Designing a minibinder against a bacterial D-galactonate dehydratase

A tryptophan on a strand was the most distinctive residue of this site, which also offered a second tryptophan, a phenylalanine, a tyrosine and several charged side chains. The target was a bacterial D-galactonate dehydratase, possibly just one domain of it, and the binder was a helical protein of 76 residues. Every structure and every effect on binding described here came from computer prediction, not from experiment.

Target sequence: MKITKLTTYRLAPRWMFLKVDTDEGISGWGEPVIEGRARSVEAAVHELSEYLIGQDPARINDIWQTLYRGGFYRGGPILMSAISGIDQALWDIKARRSACRSISCLAV

Starting binder: HRSAAERAARRAAFRRVVRAAREENPSVSEDDVELLVDLFGDEVEDMSESEQRQGARQLIKLAADGALEFLRRVAQ

Backbone model:
Amino acid sequence: MKITKLTTYRLAPRWMFLKVDTDEGISGWGEPVIEGRARSVEAAVHELSEYLIGQDPARINDIWQTLYRGGFYRGGPILMSAISGIDQALWDIKARRSACRSISCLAV
Amino acid sequence: HRSAAERAARRAAFRRVVRAAREENPSVSEDDVELLVDLFGDEVEDMSESEQRQGARQLIKLAADGALEFLRRVAQ
């Protein structure tokens, strides 16, 4: 399973939502936290997405550390909000994969 | 000064905006429109008319892209 696309949905002024798509028809959703910085956090998500495309979404801790350590200025509210939303989406994918395996998903 | 009647009128006005946005995405049902209005209808009063239309388009896109289960959890 590999990440194929990140899509942001900005609802002015308060909300932004993130969809992380995979090549296996499973997607995960996250909510990057926004306190008046929606455009900045959105830009950060898409900048980080260059690394995420092609990654295995199950590698949650490795992805988190790579995103955190990859910035010149580690931390800060904008970067950490973007990372938090991505992390939430990866955990959502994991939960949906587990439900699919436990229920023995049929074709489609 | 917002009574139950004023909240209902505000919600009805936003519903019309969401329905207009839905016309370009017919996969989104009327039940989906009602859910979006229930979840976000109180948040739009502080928004400009332009922002409300943009928000409605994004809500319709979210619904069309399969976000409704997630949005129920977020709104809880």
């Amino acid at each position: 399973m590999k990440i194929t696309k990140l899509t942001t949905y900005r609802l002015a002024p308060r909300w932004m939502f993130l969809k992380v798509d995979t090549d296996e028809g499973i997607s995960g959703w996250g909510e990057p936290v926004i306190e008046g910085r929606a455009r900045s956090v959105e830009a950060a998500v898409h900048e980080l997405s260059e690394y995420l495309i092609g990654q295995d979404p199950a590698r949650i801790n490795d992805i988190w550390q790579t995103l955190y350590r990859g910035g010149f200025y580690r931390g800060g509210p904008i970067l950490m909000s973007a990372i938090s939303g991505i992390d939430q989406a990866l955990w959502d994918i994991k939960a949906r994969r587990s439900a699919c395996r436990s229920i023995s998903c049929l074709a489609v | 000064h917002r009574s139950a009647a004023e909240r209902a009128a505000r919600r009805a006005a936003f519903r019309r905006v969401v329905r207009a946005a839905r016309e370009e995405n017919p996969s989104v049902s009327e039940d989906d429109v009602e859910l979006l209005v229930d979840l976000f209808g109180d948040e739009v009063e502080d928004m400009s008319e332009s922002e409300q239309r943009q928000g409605a388009r994004q809500l319709i896109k979210l619904a069309a892209d399969g976000a409704l289960e997630f949005l129920r959890r977020v709104a809880q």

At the start, the binder's second helix lay against the target's R14, W15 and F17. Its third helix covered target Y9 and L11 and reached F17, K19 and W29, while its fourth met F17, W29 and the helical residues D92 and R96. Each mutant was made from the best design so far, called the reference, and compared with it.

1. K61A shortened a lysine in the binder's third helix that had rested against target Y9. With this mutation, the binder was predicted to hold the target less firmly, and the reference stood. Alanine made no lasting contact, and binder D65 shifted, losing its packing against Y9 and trading its backbone hydrogen bond with target K19 for a salt bridge. The lysine's hydrocarbon stem had probably helped cover the tyrosine ring.

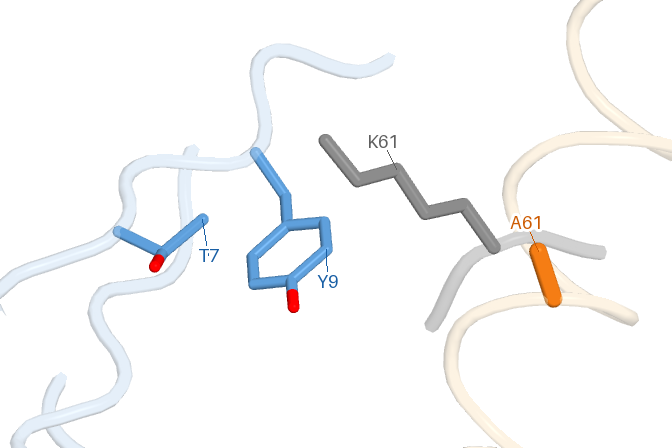
K61A beside target T7 and Y9, with the old side chain gray, the new one orange and the target's residues blue. Only one of the repeated predictions is pictured each time, with dashes for its possible hydrogen bonds; the description keeps to bonds found in a majority of the models.

2. A67D put a carboxylate in the fourth helix, where alanine had touched target W29. Placed in the reference, it shifted predicted binding unfavorably and was dropped. The mutant could not be positioned reliably, so its contacts were unknown. Burying a charge against an indole ring would plausibly cost more in lost hydration than it returned.

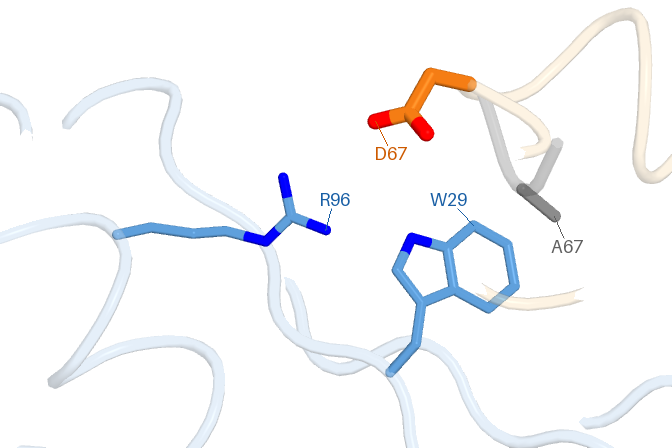
A67D near target W29 and R96, with the mutant overlaid on the earlier design's pose.

3. E69S replaced a fourth-helix glutamate that had formed a salt bridge with target R96. Predicted binding went down, and the glutamate stayed. Serine still hydrogen-bonded to R96, but a short, neutral hydroxyl was apparently a poor substitute for an opposite charge.

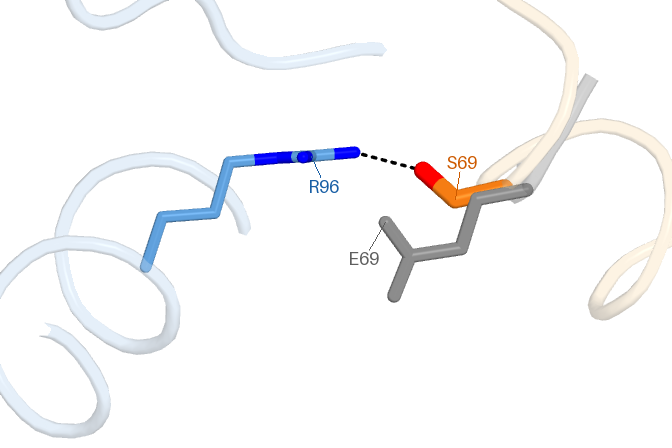
E69S and target R96.

4. Q58Y and F70W enlarged a third-helix glutamine lying against target L11 and a fourth-helix phenylalanine lying against target F17, W29 and G30. The modelled association weakened, and neither mutation was kept. No dependable binding geometry emerged. Either larger ring might have crowded the interface, but their effects could not be separated.

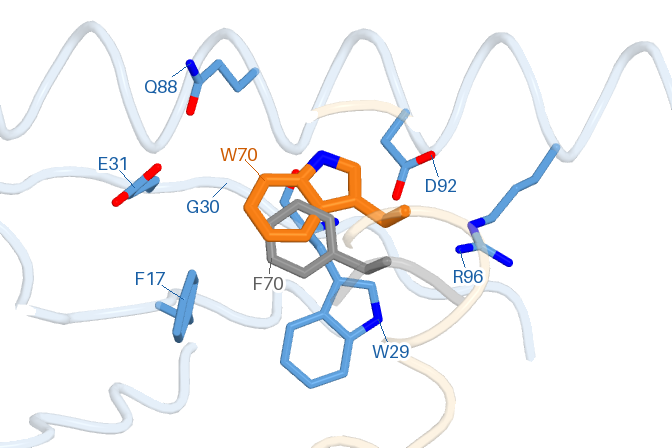
F70W among target F17, W29, G30, E31, Q88, D92 and R96.

5. D65L removed a third-helix aspartate that had leaned on target Y9, hydrogen-bonded to it, and made a backbone hydrogen bond with target K19. The binder was predicted to hold the target far less firmly, and the mutant was discarded. Its placement was too uncertain to read contacts from. Leucine is similar in size but its side chain cannot hydrogen-bond, which suggested that the carboxylate's chemistry mattered here.

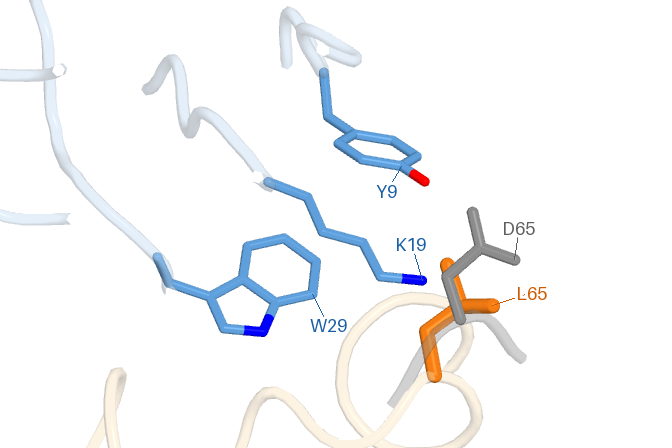
D65L with target Y9, K19 and W29.

6. L62K and E69W changed a third-helix leucine nestled among target Y9, F17 and W29, and the glutamate paired with target R96. Together they shifted predicted binding sharply for the worse and were set aside. The prediction did not settle on a trustworthy complex. A charge among the aromatic rings and the loss of the salt bridge were both plausible causes.

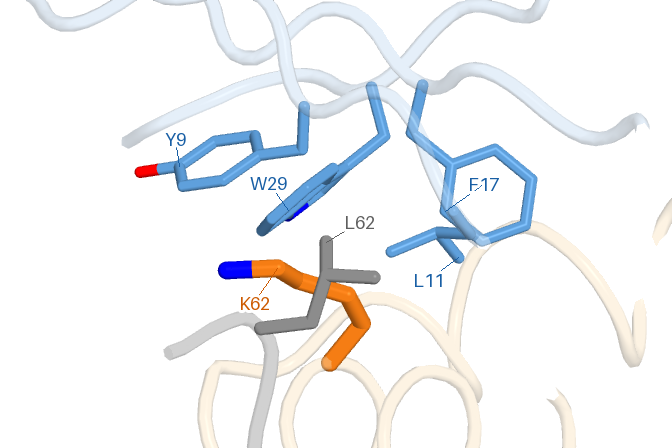
L62K among target Y9, L11, F17 and W29.

7. A75F added a ring near the end of the fourth helix, where alanine had made no persistent contact with the target. Predicted binding went up, and this mutant became the reference. The phenylalanine reached target W15, probably burying hydrophobic surface that the methyl group had been too short to cover.

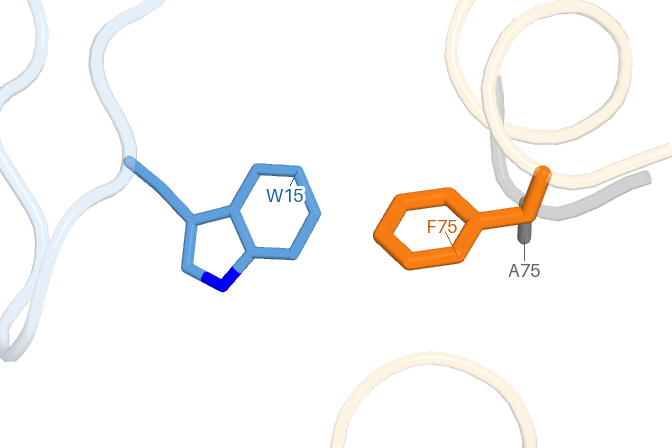
A75F and target W15.

8. L35T altered a second-helix residue that stood clear of the target, and L62M altered the leucine among target Y9, F17 and W29. The computed association strengthened, and both mutations were carried forward. T35 remained clear of the target, while M62 kept the same aromatic neighbors. Elsewhere, binder F40 moved from target F17 to L11, binder F75 gained F17, and binder Q54 hydrogen-bonded to the backbone of target A12. A flexible methionine may have let the helices settle differently, but an indirect effect of T35 was also possible.

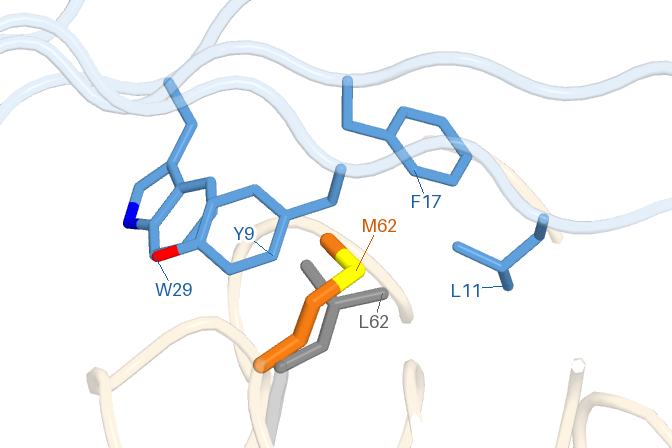
L62M among target Y9, L11, F17 and W29.

9. E43A removed a second-helix glutamate that had paired with target R14 and lain against W15, while G66H replaced a loop glycine that only grazed target W29. The binder was expected to hold the target much less firmly, so the reference was unchanged. A43 still touched W15 but had no salt bridge, and H66 merely brushed target W29 and R96. Binder M47 lost target P13, binder K61 lost target Y9, and binder D65 exchanged its backbone bond with target K19 for a salt bridge. The missing charge pair, strain in a loop deprived of glycine, or both could have been responsible.

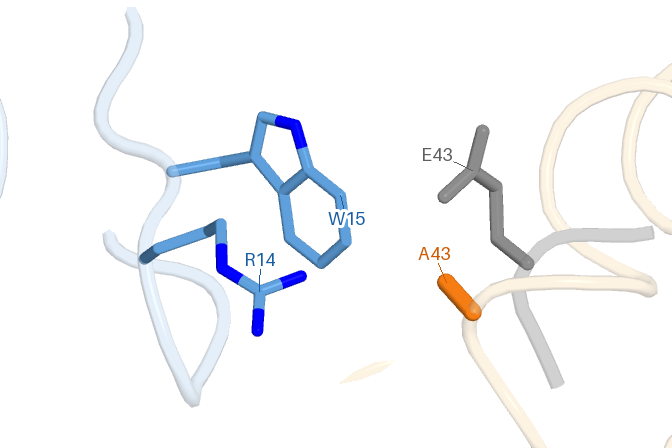
E43A beside target R14 and W15.

10. G55S gave a side chain to a third-helix glycine that had been just within reach of target L11. It shifted predicted binding favorably, and the mutant became the reference. Serine sat against L11 and hydrogen-bonded to the backbone of target A12. It seemed small enough to fill the gap while supplying a partner for the loop's main chain.

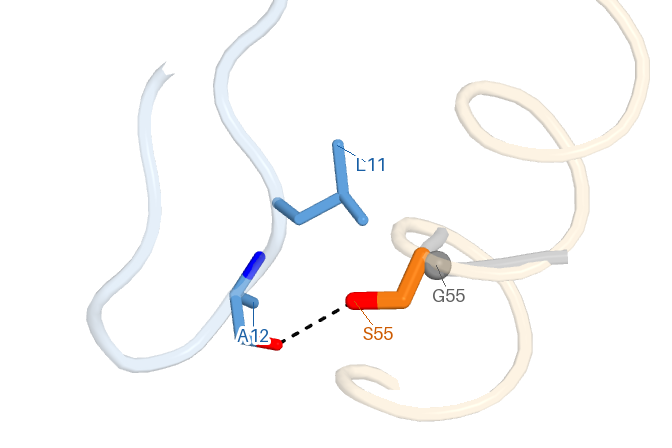
G55S beside target L11 and A12.

11. F75A took away the ring that by now lay against both W15 and F17 of the target. Predicted binding fell steeply, and the phenylalanine was retained. Alanine reached neither residue, and binder F40 also lost target L11. This single reversion supported the idea that F75 anchored the end of the fourth helix and perhaps steadied the neighboring packing.

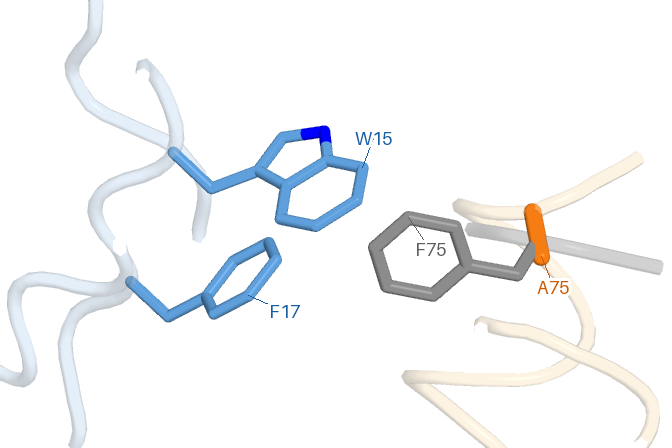
F75A with target W15 and F17.

12. Q58N shortened the glutamine against target L11, and D65N neutralized the aspartate that hydrogen-bonded to target Y9 and K19 and now rested against K19 and W29. The modelled association weakened greatly, and both were rejected. N58 left L11 for target Y9 and the R10 backbone, while N65 still bonded to K19 but no longer to Y9. Binder M47 gained target A12, but binder Q54 lost its bonds to the target's R10 and A12 backbone, and the salt bridge from binder E69 to R96 broke. These conservative changes appeared to disturb the interface widely, though neither could be blamed alone.

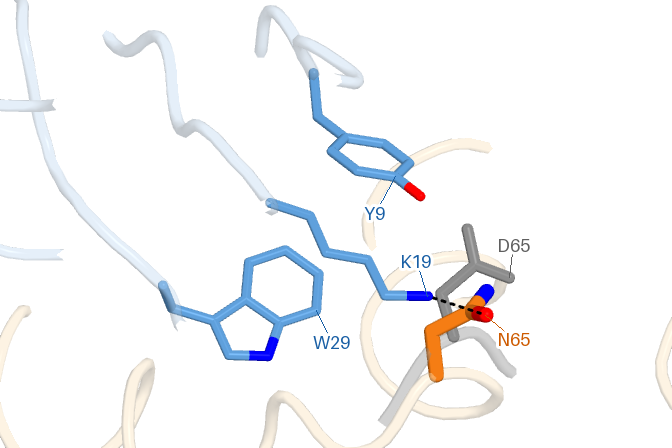
D65N with target Y9, K19 and W29.

13. A67I put a branched hydrophobic side chain in place of the alanine against target W29. The binder was predicted to hold the target far less firmly, and alanine stayed. Isoleucine touched target F17 as well as W29, and binder F40, M62 and F70 gained target F17, L11 and Q88, respectively. However, binder M47, Q54 and S55 lost contacts with target P13, A12 and L11. The extra bulk probably levered the binder away from that loop. Taken with A67D, this suggested room for only a small side chain.

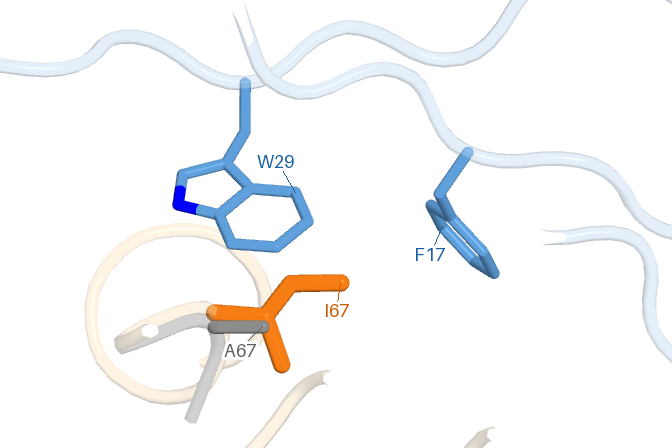
A67I beside target F17 and W29.

14. K61I exchanged the lysine against target Y9 for isoleucine. Predicted binding stayed about where it was, and the reference kept its lysine. Isoleucine also lay against Y9. Since alanine had fared worse, this position seemed to need enough hydrocarbon to reach the ring, with the charge being optional.

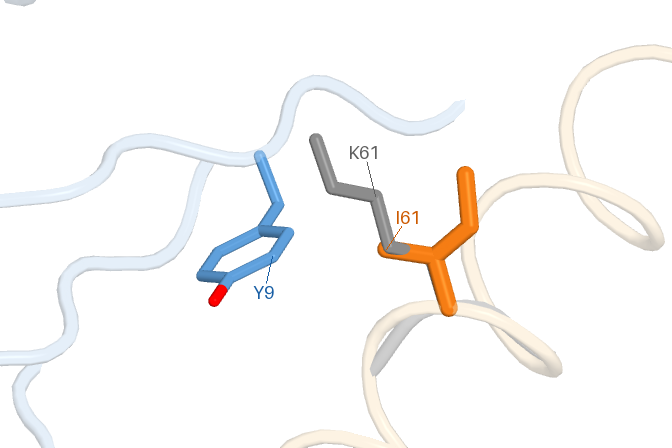
K61I and target Y9.

15. E43K reversed the charge paired with target R14, and F70W enlarged the ring against target F17, W29 and G30. Predicted binding went down, and neither was adopted. K43 kept W15 and made a backbone hydrogen bond with R14, but the salt bridge was gone. W70 kept the phenylalanine's neighbors and bonded to the W29 backbone, while target F17 gained binder F40 and lost binder V74. Charge reversal was a plausible cause, but F70W had appeared in an earlier unfavorable pair and was never tested alone.

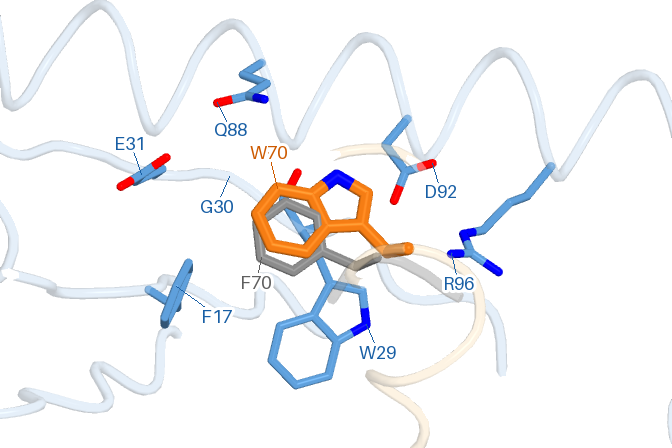
F70W among target F17, W29, G30, E31, Q88, D92 and R96.

16. Q54V replaced the third-helix glutamine bonded to the backbone of target R10 and A12, and F75S replaced the ring against target W15 and F17. The computed association weakened markedly, and the mutant was dropped. Valine only skimmed R10, and serine had no stable contact. Binder F40 lost target L11, and binder E43 lost its salt bridge to target R14. Given the F75A result, losing the ring might have been enough, so the cost of Q54V remained unclear.

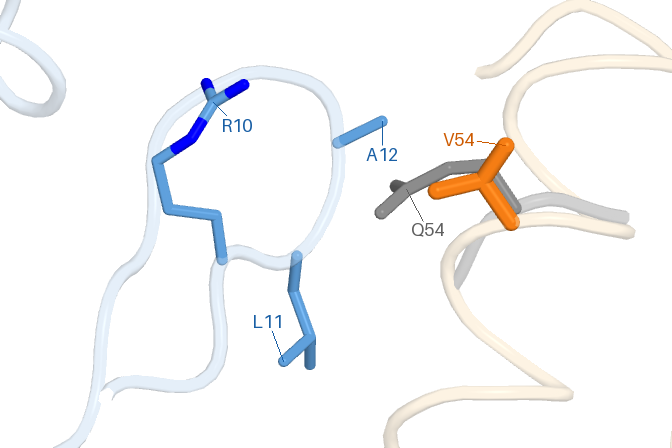
Q54V beside target R10, L11 and A12.

17. R73A removed a fourth-helix arginine that had formed a salt bridge with target D92 while sitting close to target R96. The binder was predicted to hold the target about as firmly, and the reference stood. Alanine made no sustained contact. Attraction to D92 and repulsion from R96 may have roughly cancelled.

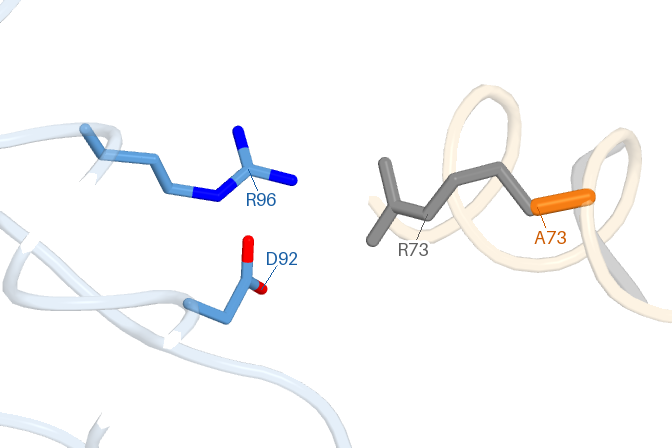
R73A with target D92 and R96.

18. L59F enlarged a third-helix leucine against target L11, and F75Y added a hydroxyl to the ring against target W15 and F17. The pair shifted predicted binding strongly in the unfavorable direction and was not kept. F59 touched both L11 and W15, while Y75 kept F17 but left W15 and hydrogen-bonded to target E31. Binder F40 lost L11 and binder V74 lost F17. F59 may have crowded its neighbors, or the hydroxyl may have drawn Y75 out of position.

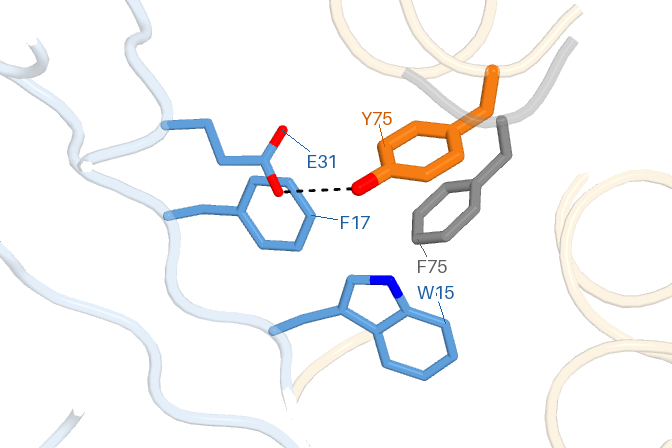
F75Y with target W15, F17 and E31.

The best design overall was mutant 10, carrying L35T, G55S, L62M and A75F. It was predicted to bind far better than the starting design, and its interface was modelled with confidence.

Final binder: HRSAAERAARRAAFRRVVRAAREENPSVSEDDVETLVDLFGDEVEDMSESEQRQSARQLIKMAADGALEFLRRVFQ

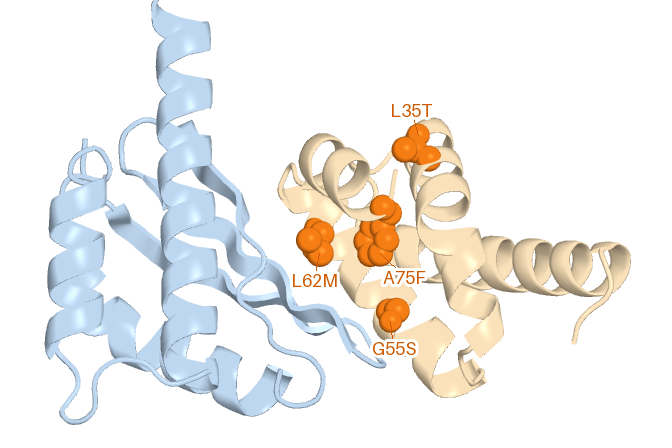
The whole final complex, with the target pale blue, the binder pale orange and side chains that differ from the start shown as orange spheres.

The predictions favored close hydrophobic cover of the target's strands. That meant phenylalanine at binder position 75 against W15 and F17, a nonpolar residue such as methionine at 62 among Y9, F17 and W29, and a side chain at 61 long enough to reach Y9. Binder F40, L59, F70 and V74 completed this surface, although none was varied alone. Tight spots favored small residues: alanine at 67 against target W29, and serine at 55 beside target L11 and A12.

Around that core, the predictions favored aspartate at 65 for target Y9 and K19, and glutamate at 69 for target R96. Glutamate at 43 for target R14 and glutamine at 54 for the target backbone also looked worth keeping, on evidence from paired mutations only, whereas binder R73 seemed dispensable. The changes to avoid were charge or bulk at 67, loss of the ring at 75, truncation at 61, and removal of the acids at 65 and 69.